A minibinder for a cyclin-A-like protein

The target was the G2/mitotic-specific cyclin-A-like protein of the sea squirt Ciona intestinalis, or possibly one domain of it. Its site was largely helical, with leucines, alanines and tyrosines alongside several acidic side chains.

Target sequence: MVYSEAKYQPRKDYLEKQNEISSTMRVKLIDWLIEVQDEYKLQNETLHLAVAYVDRFLSEMSVSRPKLQLLGTTSMFLAAKFEEIYPPDADEFAYVTADTYARSEVLLMERLMLSQFKCTLAVPTTLQFLNIFHKKSNLSEDAKQLSFYLSELALLHDVYLQYSPSVRAAAAISLAVCTLRQAHNCD

Starting binder, 69 residues: VSFEEVVLLFALILVRVAEYSERRKSRLGFSVRLIRRRDDDGNEITVVVITRNDDDDDDVLFLIFVSSS

A model of the two together, with the target as the first chain:
């Protein structure tokens, strides 16, 4: 798993090279993906995969401002098909955009994304490493849950593009432990 | 990655998340707030407060201090 992180790492500066996509727009997109996750009751891994797909695609392809949400909903569609037992279909992912995009547009974007990824959808995520690290540690349940929360919030911040999923998982655990220690005493 | 880089990462997360999560509320049983305060020297600091939302009572707080420069 760690050995494949470098292969799927997005470009850390891709937002600087996008003509129409800003860091603020990425924040709004990922916030919206969390709403889609809640609406369709998708797993946390599905969300982490979808964000990874957005970042991978934007590292190689320019996307216009009107198409960013299409990229987002299609990324969730792909992630759901990969991770969910009962994934929502393309109609449902078009619907959650308030029909901004037709089902056919979702399917066309899917084909483009699969072409760019060479059909490789199994990529490392921060959540996968959190689960591994939690099994090997004696963290309290509070520390585990806080680390999940912090790692989800970290999806929103593009500074993490420079760090691998394993480093992001370790950072989330470190902050969770430090935070709970401050409830008793300071570092 | 060095420990100092991990700490910087925490500070950036907390500031950004606190600004954002006030609007989106709780996720996974937690919420986060951003509070600006002054330290003992009169410098402005940002305090990130993480609240557990699991009980009817509130006050399971996780306090994280972030210095603004």
């Amino acid at each position: 798993m760690v050995y494949s992180e470098a292969k799927y790492q997005p470009r850390k500066d891709y937002l600087e090279k996008q003509n129409e996509i800003s860091s603020t727009m990425r924040v709004k997109l990922i916030d919206w993906l969390i709403e889609v996750q809640d609406e369709y009751k998708l797993q946390n891994e599905t969300l982490h995969l979808a964000v990874a797909y957005v970042d991978r695609f934007l590292s190689e392809m320019s996307v216009s401002r009107p198409k960013l949400q299409l990229l987002g909903t299609t990324s969730m569609f792909l992630a759901a098909k990969f991770e969910e037992i009962y994934p929502p279909d393309a109609d449902e992912f078009a619907y959650v955009t308030a029909d901004t995009y037709a089902r056919s547009e979702v399917l066309l974007m899917e084909r483009l994304m699969l072409s760019q990824f060479k059909c490789t959808l199994a990529v490392p995520t921060t959540l996968q490493f959190l689960n591994i690290f939690h099994k090997k540690s004696n963290l309290s349940e509070d520390a585990k849950q806080l680390s999940f929360y912090l790692s989800e919030l970290a999806l929103l911040h593009d500074v993490y593009l420079q760090y691998s999923p394993s480093v992001r998982a370790a950072a989330a655990i470190s902050l969770a432990v430090c935070t709970l220690r401050q409830a008793h005493n300071c570092d | 990655v060095s420990f100092e880089e991990v700490v910087l990462l925490f500070a950036l997360i907390l500031v950004r998340v606190a600004e954002y999560s006030e609007r989106r509320k709780s996720r996974l049983g937690f919420s986060v707030r951003l509070i600006r305060r002054r330290d003992d020297d009169g410098n402005e600091i940002t305090v990130v407060v993480i609240t557990r939302n699991d009980d009817d009572d509130d006050d399971v707080l996780f306090l994280i201090f972030v210095s603004s420069s």

The binder met this site with a helix, an arginine-rich loop and three strands. All structures and binding outcomes were computational estimates, and none was measured. Each round mutated the baseline, the best design up to that point. Residues below belong to the binder unless identified as the target's.

In round 1, Leu12→Thr, Leu14→Trp, Phe30→Met and Phe62→Ser appeared to impair predicted binding severely. Phe30 had rested against target Gln145, Leu146 and Tyr149, and Phe62 against target Thr179 and Leu180. Losing both rings may have removed important hydrophobic contact, but the variant could not be placed reliably, leaving the cause uncertain.

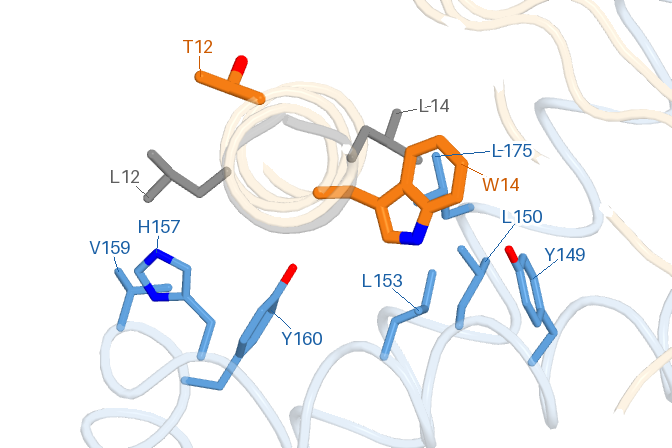
Leu14→Trp and Leu12→Thr near target Leu150, Leu153 and Leu175, with old side chains gray, new ones orange and target residues blue. Here and below, any dashes link polar atoms that lie close in one sampled model; the discussion ignores those that don't recur across predictions.

Following Ser31→Pro in round 2, the binder was predicted to bind far more weakly. Ser31 had only grazed target Tyr149, and the variant gave no trustworthy complex. Proline lacks a backbone amide hydrogen and restricts the chain, so it probably disturbed the first strand.

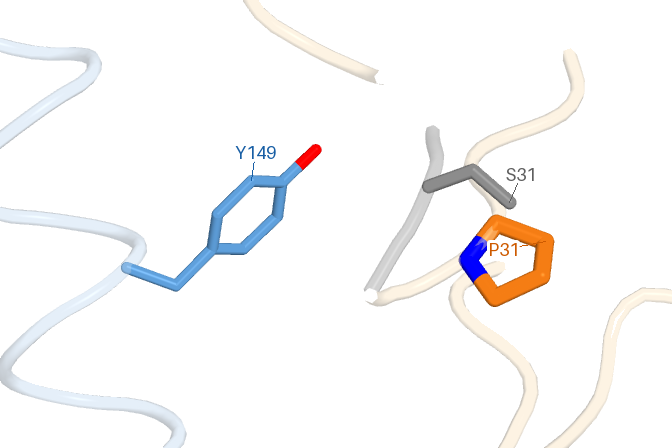
Ser31→Pro beside target Tyr149, overlaid on the baseline pose.

With Val6→Ile, Leu8→Arg, Ser21→Arg and Arg52→Lys in round 3, the complex was expected to form more readily. Ile6 reached target Tyr163 and Val167. Where serine had made no lasting contact, Arg21 formed a salt bridge to target Asp31 and lay against target Ile34 and Leu156. Arg8 stayed off the interface, while position 52 lost its bridge to target Asp142. The gains plausibly outweighed that loss, and all four mutations entered the baseline.

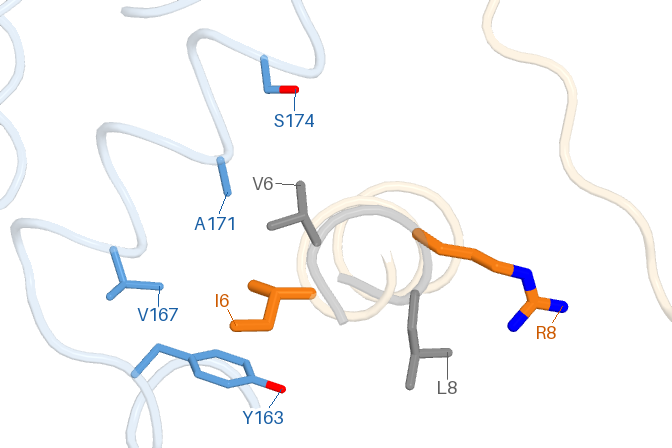
Val6→Ile and Leu8→Arg with target Tyr163, Val167 and Ala171.

The prediction for round 4 was that Asn53→His strengthened binding, and it was kept. Neither loop residue steadily touched the target. Neighboring Lys52 gained a salt bridge to target Asp142, suggesting an indirect effect.

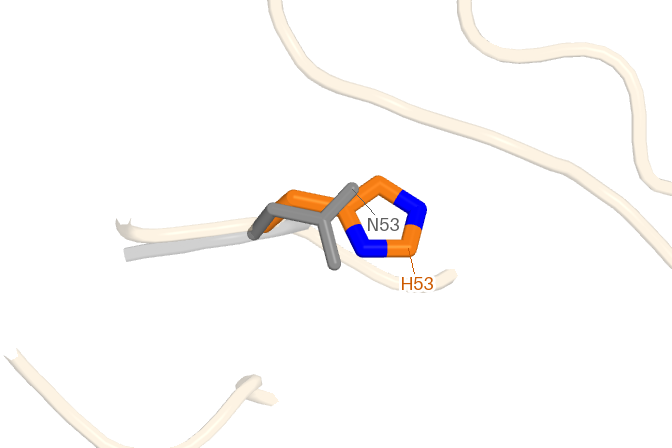
Asn53→His, with no target residue close enough to draw.

In round 5, Ala11→Gly and Phe62→Val appeared to impair modelled binding and were dropped. Phe62 had covered target Leu146 and Leu180, whereas valine merely brushed target Thr179, and Ile50 and Ile64 also lost contacts. Position 11 stayed marginal. Valine may have been too small, although glycine could also have loosened the helix.

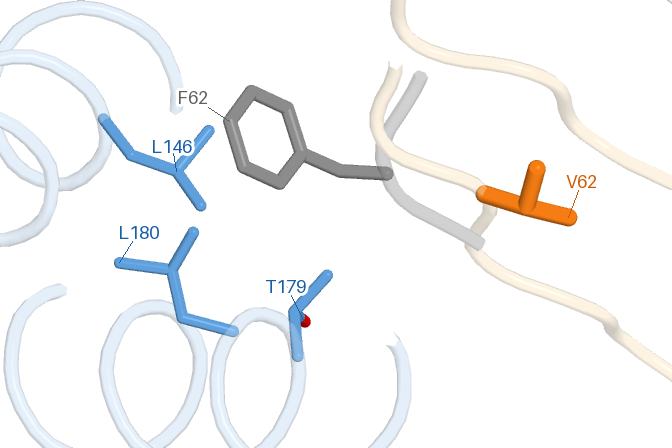
Phe62→Val with target Leu146, Thr179 and Leu180.

Following Val17→Ala and Val32→Ala in round 6, computed binding was stronger. Ala17 still touched target Leu153 and gained a backbone hydrogen bond to target His157. Ala32 kept its contact with target Tyr149 and added a backbone hydrogen bond to it. Smaller side chains perhaps let these target rings approach the binder's main chain. Both mutations joined the baseline.

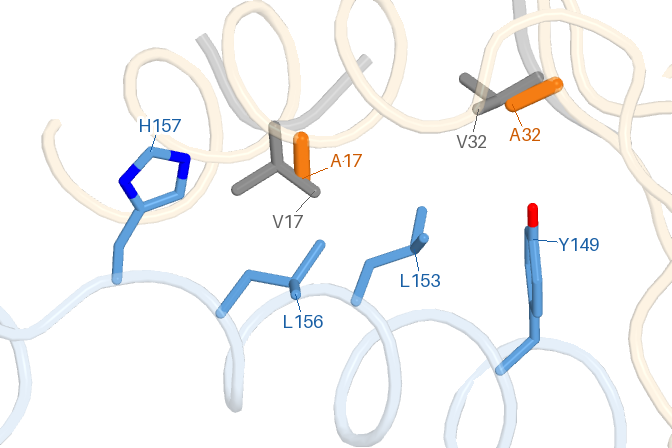
Val17→Ala and Val32→Ala with target Tyr149, Leu153 and His157.

With Lys52→Arg and Phe62→Tyr in round 7, the complex was expected to form about as readily, and the baseline stood. Either basic residue paired with target Asp142, and either ring lay against target Leu146 and Leu180, so the essential chemistry seemed preserved.

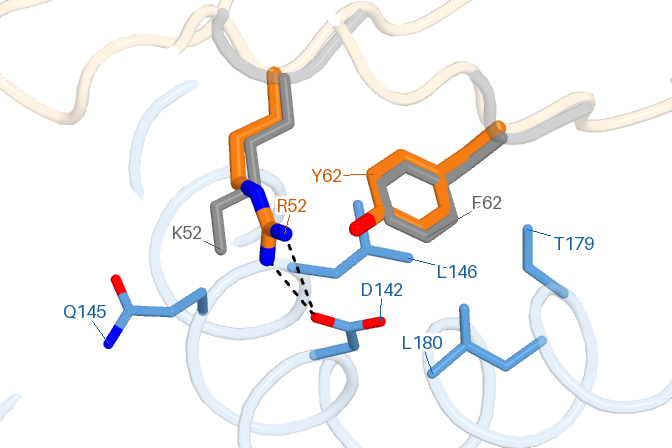
Phe62→Tyr and Lys52→Arg with target Asp142, Leu146 and Leu180.

The prediction for round 8 was that Arg24→Asn and Arg27→Asn greatly weakened binding. Arg24 had formed salt bridges to target Asp31 and Glu35, but Asn24 held no partner. Asn27 remained against target Asp38 and made hydrogen bonds to target Gln37 and the backbone of target Ile34. Short, neutral amides apparently could not replace long cations on this acidic patch.

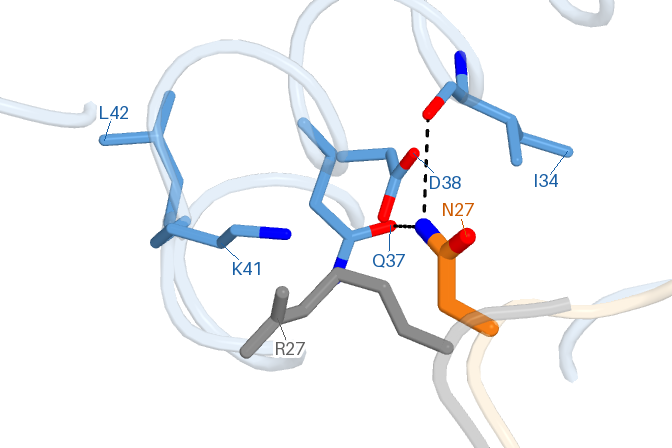
Arg27→Asn with target Ile34, Gln37 and Asp38.

In round 9, Arg16→Ala and Ile64→Tyr appeared to reduce predicted affinity. Ala16 still met target His157. Position 64 kept target Leu175 but exchanged target Thr179 for Gln182, while Ala32 lost its packing against target Tyr149. The bulky tyrosine may have shifted the strands, though its effect was not isolated.

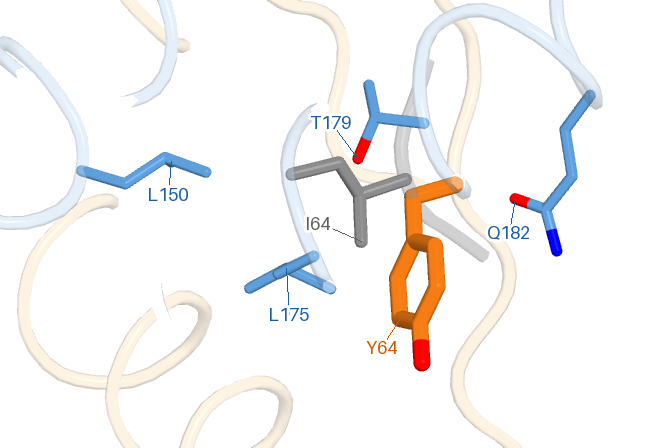
Ile64→Tyr with target Leu175, Thr179 and Gln182.

Following Val7→Ile and Leu28→Ser in round 10, modelled binding was much weaker. Ile7 extended its reach from target Ala171 to Ser174 and Leu175. However, Leu28 had nestled against target Phe148 and Tyr149, and serine scarcely reached the latter. Uncovering those aromatic rings seemed the likelier cause.

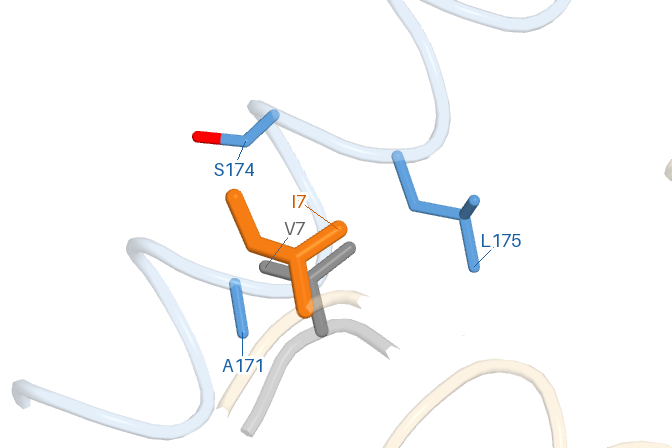
Val7→Ile with target Ala171, Ser174 and Leu175.

With Phe10→Arg, Arg16→Met, Ser26→Asp and Phe30→Tyr in round 11, the complex was expected to form far less readily. No dependable arrangement emerged. Phe10 had sat among target Leu150, Ala154, Tyr160, Ala171, Ala172 and Leu175, a hydrophobic pocket where burying a charge would probably be costly. Ser26 and Phe30 had both touched target Tyr149, so their replacements may also have contributed.

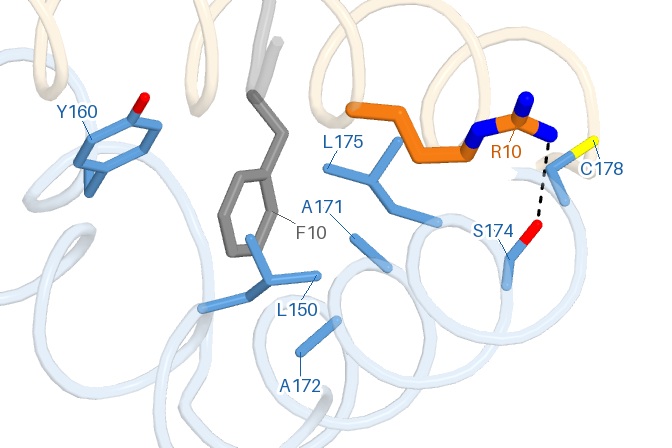
Phe10→Arg with target Leu150, Tyr160, Ala171 and Leu175.

The prediction for round 12 was that Phe62→Tyr alone left binding essentially unchanged. The ring still met target Leu146 and Leu180, suggesting that a hydroxyl was tolerated but added little. Phenylalanine was retained.

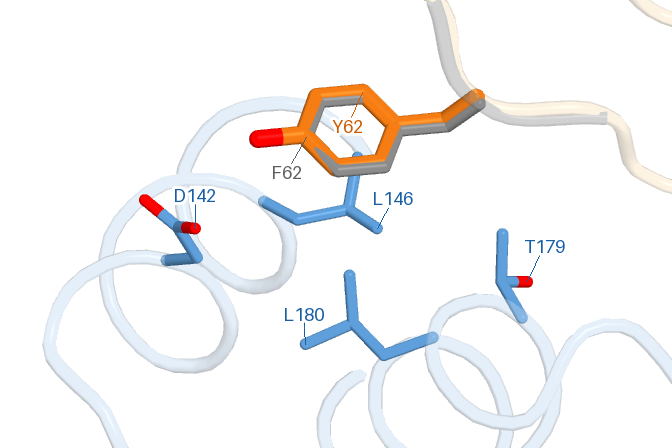
Phe62→Tyr with target Leu146, Thr179 and Leu180.

In round 13, Phe10→Tyr and Leu28→Phe appeared to impair computed binding. Tyr10 gained hydrogen bonds to target Tyr160 and the backbone of target Leu150, while Phe28 spread onto target Asn44, Gln145 and Glu152. These gains did not explain the result. Phe3 lost target Ala170 and Ala171, and Ile6 lost target Tyr163, so the larger residues may have displaced the helix.

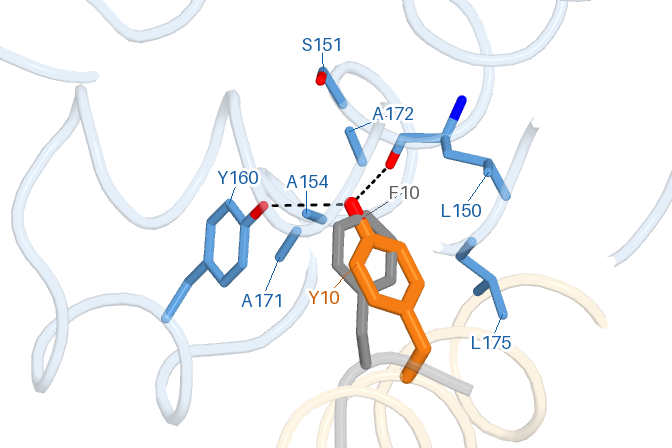
Phe10→Tyr with target Leu150, Ala154 and Tyr160.

Following Leu9→Ile and Phe30→Trp in round 14, the binder was predicted to bind more weakly. Leu9 had leaned on target Val159, Tyr160 and Tyr163, contacts that isoleucine largely gave up. Trp30 kept the same partners as phenylalanine, but Ala32 no longer nestled against target Tyr149. Either a β-branched residue in the helix or a wider ring on the strand could have disturbed the fit.

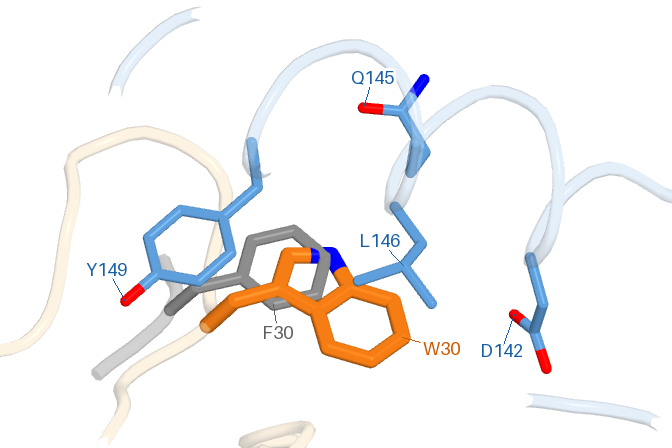
Phe30→Trp with target Gln145, Leu146 and Tyr149.

With Ser26→Asn, Arg27→Tyr, Ser31→His and Lys52→Leu in round 15, the complex was expected to form much less readily. The mutations removed one positive charge beside target Asp38 and another paired with target Asp142. Poorer charge matching was a plausible cause, but the variant's placement was too uncertain to reveal new contacts.

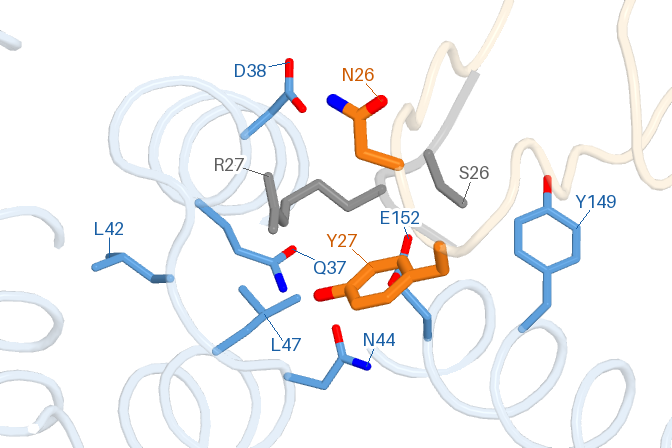
Arg27→Tyr and Ser26→Asn overlaid on the baseline pose, with target Gln37, Asp38, Tyr149 and Glu152.

The prediction for round 16 was that Leu9→Gly and Arg16→Glu strengthened binding, and both were kept. Gly9 only skimmed target Tyr163, and Glu16 met target His157 as arginine had. Ile13 gained target Ala154 and Tyr163, Phe10 traded target Leu150 for Arg168, and Ala17 lost its hydrogen bond. Removing leucine may have let the helix settle differently, or glutamate may have suited the histidine better; the two effects were not separated.

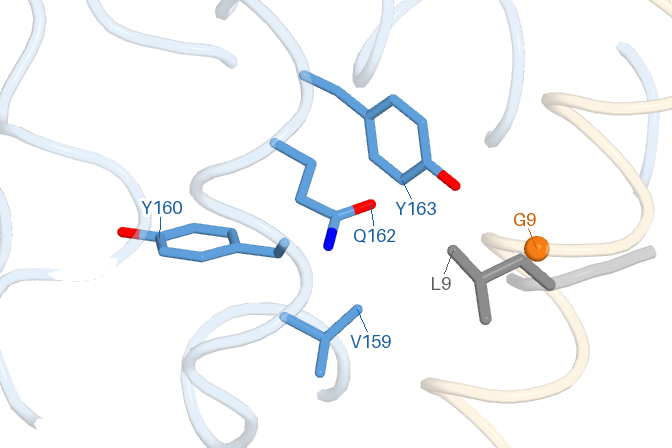
Leu9→Gly with target Val159, Tyr160 and Tyr163.

The round 16 design was the best overall, with a confidently modelled interface and far better predicted binding than the start. It carried Val6→Ile, Leu8→Arg, Leu9→Gly, Arg16→Glu, Val17→Ala, Ser21→Arg, Val32→Ala, Arg52→Lys and Asn53→His.

Final sequence: VSFEEIVRGFALILVEAAEYRERRKSRLGFSARLIRRRDDDGNEITVVVITKHDDDDDDVLFLIFVSSS

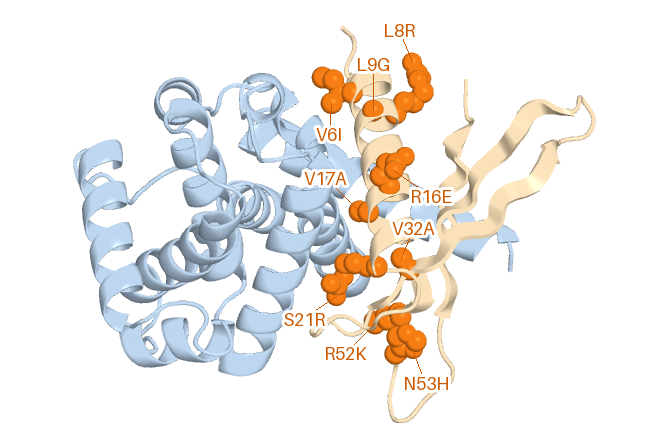
The final complex, with the target pale blue, the binder pale orange and mutated side chains as orange spheres.

Against this target, the predictions favored a helix placing Phe10 in the hydrophobic pocket, supported by Ile6 and Ile13. They also favored nonpolar cover from Leu28 and Phe30 around target Tyr149, and phenylalanine or tyrosine at position 62 over target Leu146 and Leu180. The acidic patches were best served by arginines at 21, 24 and 27 and a basic residue at 52 facing target Asp142. Alanines at 17 and 32 helped as a pair, as did Gly9 with Glu16, while His53 helped without steady contact of its own.

The predictions disfavored proline at 31 and combinations that put charge in the pocket, removed the loop's interface arginines or shrank the side chains at 28 or 62. Larger rings at 10, 28, 30 and 64 appeared only in combinations with weaker predicted binding, even where they added contacts.